Q: The target is a DnaA N-terminal domain-containing protein from unclassified Acidobacteriota.

Target sequence: MPAAPLYAILNSEAGGAEPSNRAMTIWDQVLDALRPKMPAEDFRRWFGATAHASDSGDQITVWVPTESIRRHIVLHYGDAIDRALAALGRQNTLVRLIVGGGDEDDEEE

Starting nanobody, numbered sequentially along the chain: QVQLQESGGGLVQAGDSLRLSCAASGRTISRYIMGWFRQAPGKEREFVAASFDEDYISDSVKGRFTISRNNAKNTVYLQMNSLKPEDTAVYYCVAIDVYRDDDGDYYWLKFYWGQGTQVTVSS

A: All structures and changes in binding described here are predicted, not measured.

Q: What does W108Y do in the nanobody's CDR3?

A: The predicted effect is negative. Trp108 lies against target Val74, Gly78, Ile81, Asp82, Val95 and Leu97 and hydrogen-bonds to Asp82. The mutant cannot be placed reliably, perhaps because tyrosine is too small for this largely nonpolar patch. Tryptophan stays.

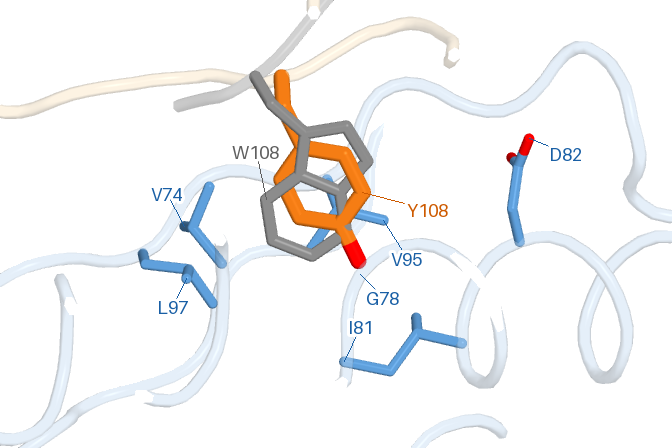
W108Y near target Val74, Asp82 and Leu97, with the old side chain gray, the new one orange and target residues blue. Throughout, dashed lines are the polar contacts of just the one model drawn; the discussion ignores those that don't recur across predictions.

Q: And Y56G, in CDR2?

A: It has a negative predicted effect. Tyr56 hydrogen-bonds to target Arg71 and rests against Arg71 and Leu75. Glycine has no side chain to do either job, and the mutant's placement is uncertain. The parent sequence stands.

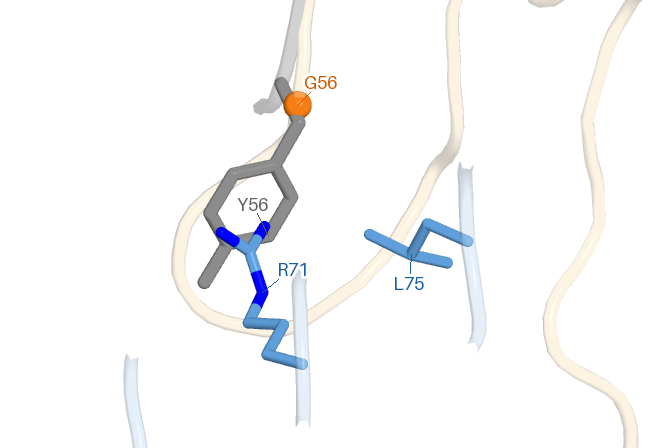
Y56G beside target Arg71 and Leu75.

Q: How does Y106F+F111Y, in CDR3, fare?

A: The predicted effect is positive, making this the parent sequence. Phe106 still touches target Arg70 and adds Val74, but loses a backbone hydrogen bond with Leu97. Tyr111 keeps phenylalanine's contact with target Gly78 and Asp79 and adds a hydrogen bond to Val74's backbone. Nanobody Arg45 loses both its salt bridge to target Asp79 and its proximity to the like-charged Arg83. This mutant alone cannot say which replacement helps.

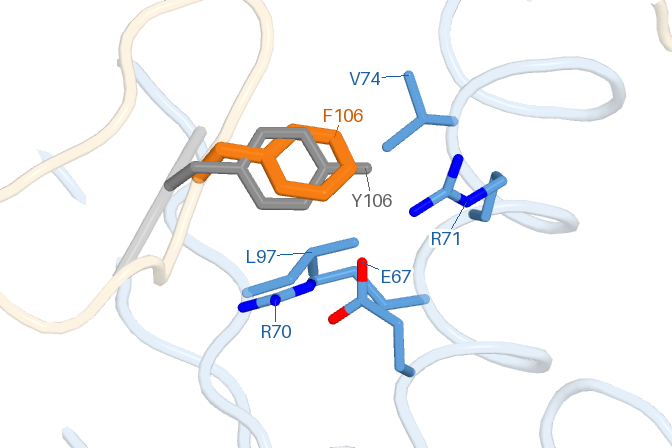
Y106F with target Glu67, Arg70 and Val74.

Q: What about Y107T, in the same loop?

A: Its predicted effect is positive, and it joins the parent sequence. Tyr107 lies along target Leu94, Val95 and Arg96, whereas threonine hydrogen-bonds to Val95's backbone. A short polar side chain may suit the edge of this strand better than a bulky ring.

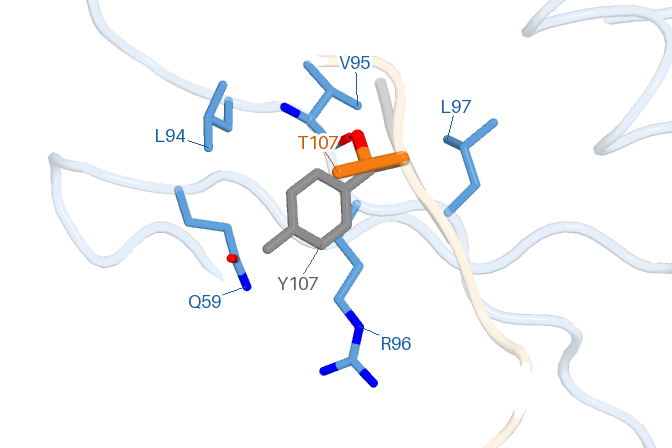
Y107T by target Leu94, Val95 and Arg96.

Q: What does W108Y do in this background?

A: The predicted effect is strongly negative, so Trp108 remains. Tyrosine keeps the hydrogen bond to target Asp82 but loses the one to Gly78's backbone, along with contact to Ile81 and Leu97. Nanobody Asp105 also loses its salt bridge to target Arg96. Tryptophan's larger ring system seems necessary to span helix and strand.

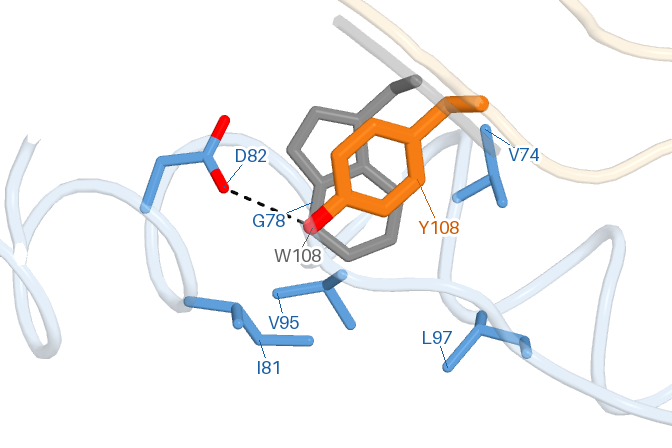
W108Y among target Gly78, Ile81, Asp82 and Leu97.

Q: What happens with I33L, in CDR1?

A: The predicted effect is negative, and isoleucine stays. Both side chains touch target Leu75, but nanobody Phe52 loses contact with target Arg71. Leucine's different branching may unsettle its neighbors.

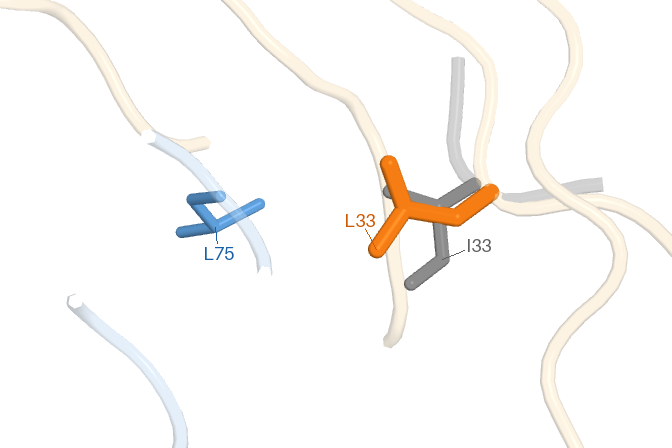
I33L next to target Leu75.

Q: And Y111D, in CDR3?

A: A large negative effect is predicted, so it is dropped. Tyr111 covers target Gly78 and Asp79 and hydrogen-bonds to the backbone of Val74 and Gly78. No dependable arrangement emerges with aspartate, which removes the ring and would probably be repelled by target Asp79 and Asp82.

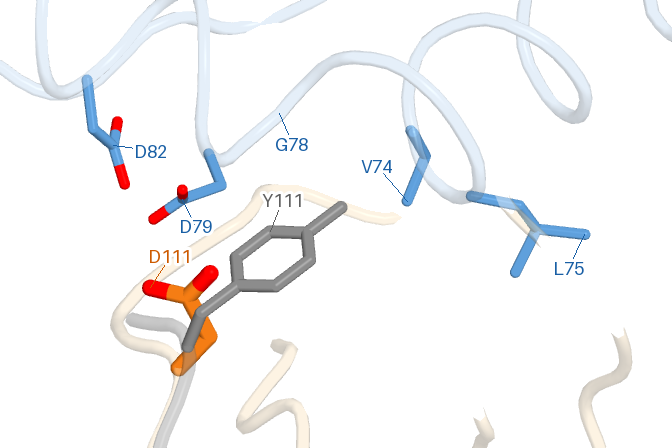
Y111D, overlaid on the parent sequence's pose, near target Gly78, Asp79 and Asp82.

Q: How does I33Q turn out?

A: Its predicted effect is strongly negative. Ile33 touches target Leu75, while glutamine makes no lasting contact with the target. A polar amide is probably a poor partner for leucine, and Ile33 is retained.

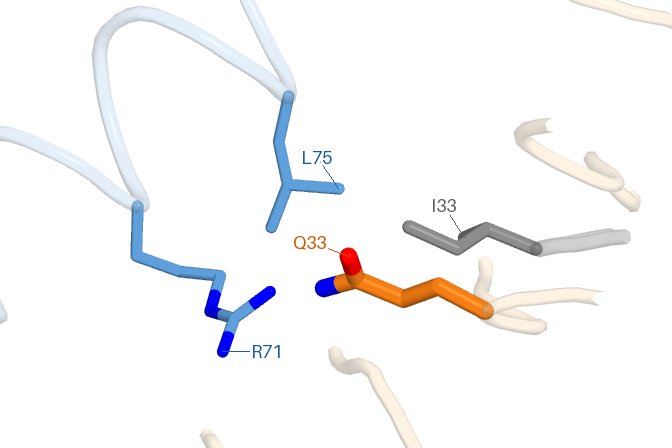
I33Q with target Arg71 and Leu75.

Q: What about G104E, in CDR3?

A: The predicted effect is large and negative, so glycine stays. Gly104 only grazes target Arg70, and Glu104 hydrogen-bonds to it through the backbone. However, nanobody Thr107 and Tyr111 lose their hydrogen bonds to target Val95 and Gly78, respectively. The loop may need glycine's flexibility to seat those residues.

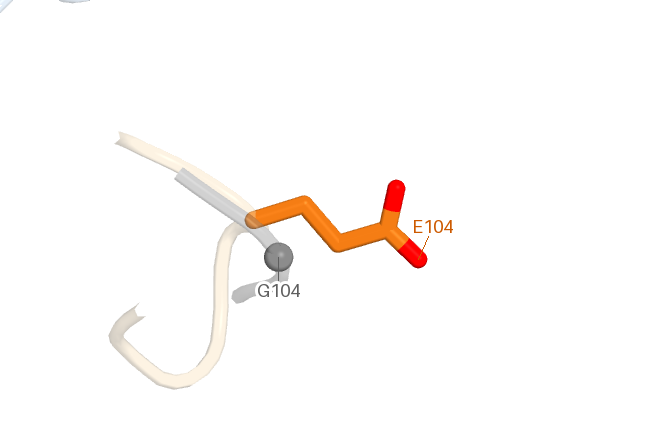
G104E, with no target residue near enough to draw.

Q: What comes of A50W+D105I, in CDR2 and CDR3?

A: The pair has a strongly negative predicted effect and is discarded. Ala50 just brushes target Leu75, while Asp105 forms salt bridges with target Arg70 and Arg96 and touches Ile98. The mutant has no trustworthy docked position. Added bulk, lost charge or both could be responsible.

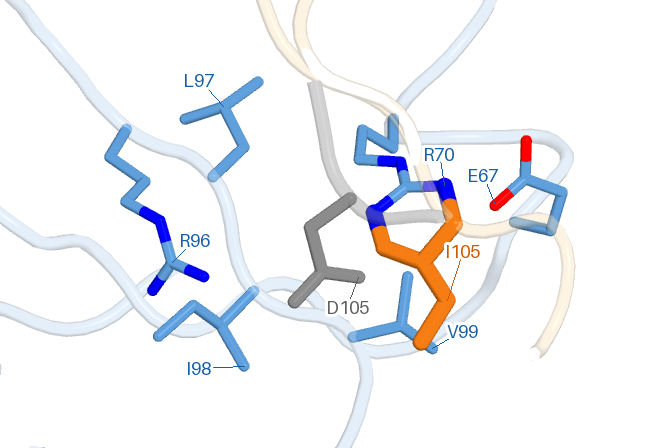
D105I near target Arg70, Arg96 and Ile98.

Q: And I57Y, in CDR2?

A: The predicted effect is positive, and Tyr57 enters the parent sequence. Neither side chain touches the target consistently, so the contacts do not explain the gain.

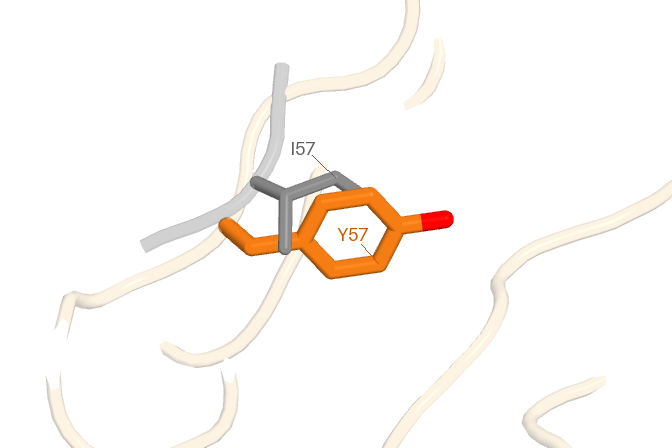
I57Y, with no target residue within drawing range.

Q: What does A50W do alone?

A: The predicted effect is strongly negative, and alanine stays. Tryptophan keeps contact with target Leu75 and hydrogen-bonds to its backbone, but nanobody Phe47 and Tyr56 both lose Leu75, and nanobody Glu44 loses its salt bridge to target Arg83. The big ring appears to crowd out its neighbors. This could account for the earlier pair's result, leaving D105I's own effect unknown.

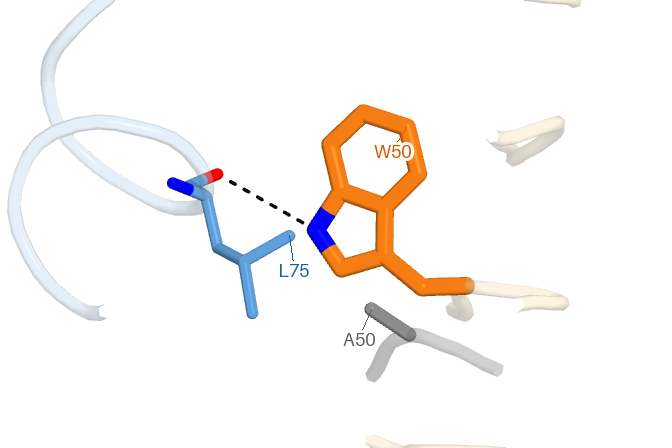
A50W against target Leu75.

Q: What about F106Y, which restores the starting residue?

A: Here the predicted effect is positive, and it is carried forward. Tyrosine keeps phenylalanine's contacts with target Arg70 and Val74 and now touches and hydrogen-bonds to Glu67, plausibly through its hydroxyl. This suggests that F111Y drove the earlier gain from Y106F+F111Y.

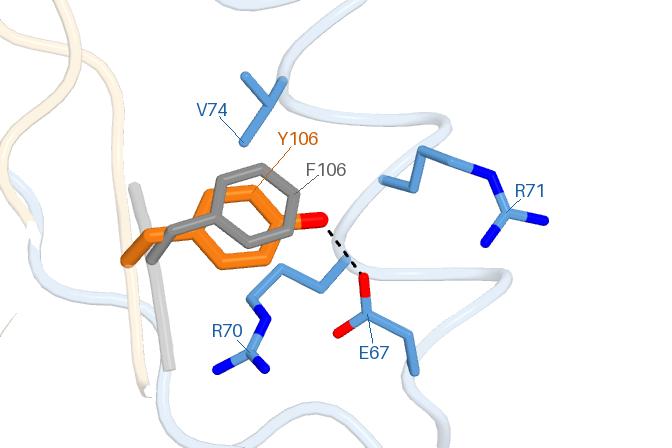
F106Y with target Glu67, Arg70 and Val74.

Q: How does Y56F compare with that parent sequence?

A: Its predicted effect is negative, so Tyr56 stays. The ring still rests on target Arg71 and Leu75, but the hydrogen bond to Arg71 disappears, and nanobody Asp105 loses some contact with target Arg70. The hydroxyl seems to matter even when the ring is preserved.

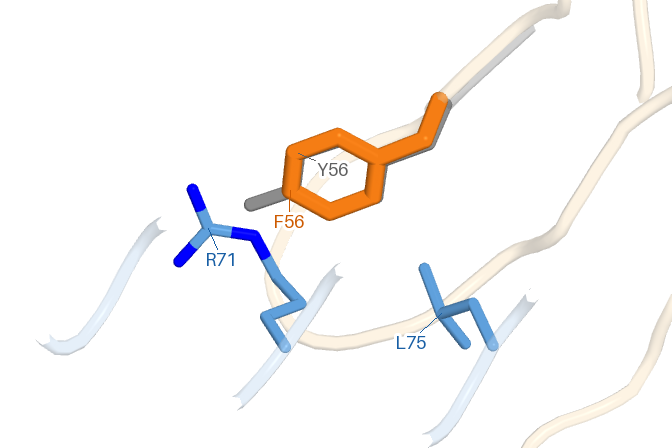
Y56F beside target Arg71 and Leu75.

Q: And A50T?

A: The predicted effect is strongly negative, and Ala50 is kept. Threonine touches target Leu75 as alanine does, but nanobody Phe47 loses that contact, just as with tryptophan. Even a modest increase in size appears to disturb this cluster.

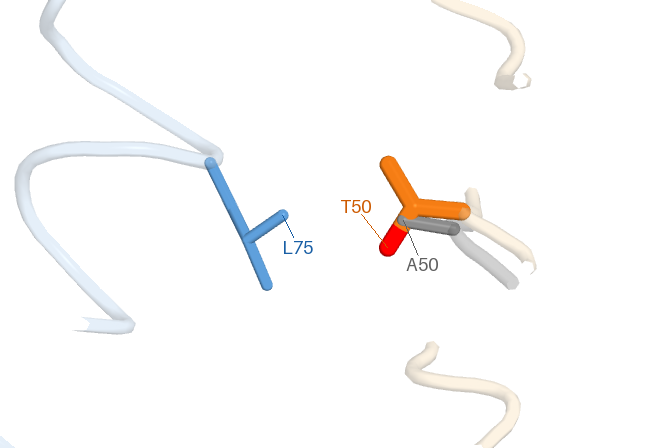
A50T next to target Leu75.

Q: What does Y106R do?

A: It brings a large negative predicted effect and is not kept. Tyr106 hydrogen-bonds to target Glu67 and lies against Arg70 and Val74. With arginine, the complex cannot be modelled with confidence. Arginine could in principle pair with Glu67, but it gives up the ring and puts positive charge near target Arg70 and Arg71.

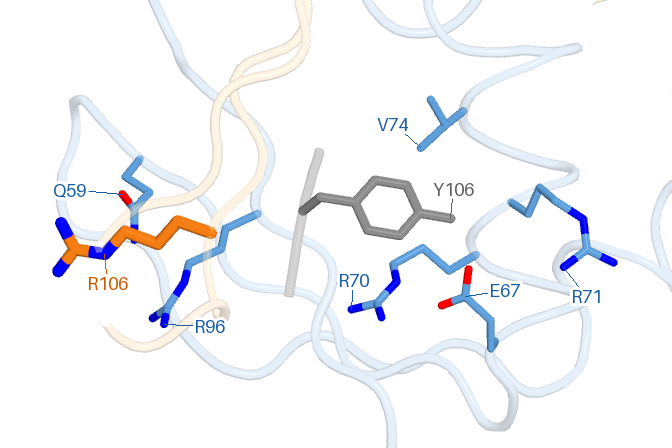
Y106R, overlaid on the parent sequence's pose, near target Glu67, Arg70 and Arg71.

Q: What about Y111Q?

A: The predicted effect is strongly negative, so tyrosine remains. Glutamine keeps the hydrogen bond to target Gly78's backbone and adds one to Asp82, but loses those to the backbone of Val74 and Leu75, plus contact with Asp79. Nanobody Thr107 also loses its hydrogen bond to target Val95. Polarity alone apparently cannot replace tyrosine's ring and reach.

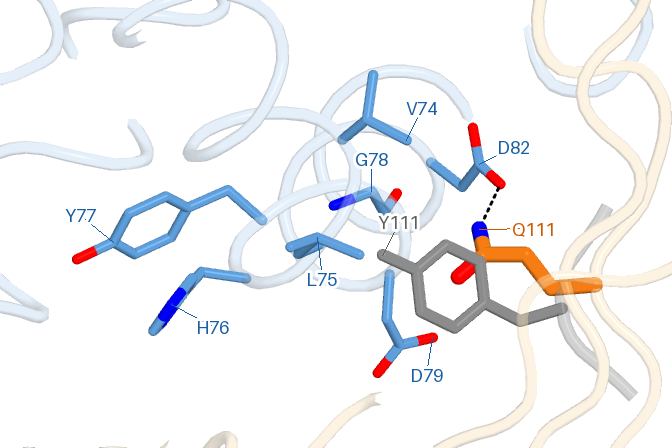
Y111Q with target Val74, Leu75, Gly78, Asp79 and Asp82.

Q: Which design is best overall?

A: The parent sequence carrying I57Y+Y107T+F111Y, with Tyr106 restored. Its predicted effect relative to the start is strongly positive, and its interface is modelled confidently.

Final sequence: QVQLQESGGGLVQAGDSLRLSCAASGRTISRYIMGWFRQAPGKEREFVAASFDEDYYSDSVKGRFTISRNNAKNTVYLQMNSLKPEDTAVYYCVAIDVYRDDDGDYTWLKYYWGQGTQVTVSS

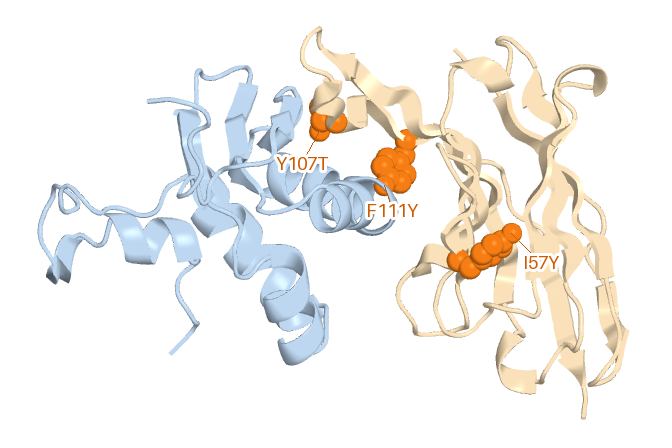
The final complex, with the target pale blue, the nanobody pale orange and side chains differing from the start as orange spheres.

Q: What does this target want from a binder?

A: The predictions favor aromatic CDR3 residues along its helical face. Trp108 spans helix and strand, Tyr111 hydrogen-bonds to the helix backbone, and Tyr106 reaches target Glu67. Small, polar Thr107 suits the strand backbone at target Val95, and Gly104 probably lets the loop fit. Nanobody Asp101 and Asp105 pair with target Arg96 and Arg70, respectively, though neither is tested alone.

Around target Leu75, they favor a snug nonpolar cluster of nanobody Ile33, Phe47 and Ala50, with Tyr56 also hydrogen-bonding to target Arg71. Tyr57 is favored for reasons the contacts leave open.

They weigh against enlarging nanobody position 50, swapping Ile33 for leucine or glutamine, shrinking Trp108, removing Tyr56's hydroxyl, placing glutamate at 104, and trading the rings at 106 and 111 for charged or polar side chains.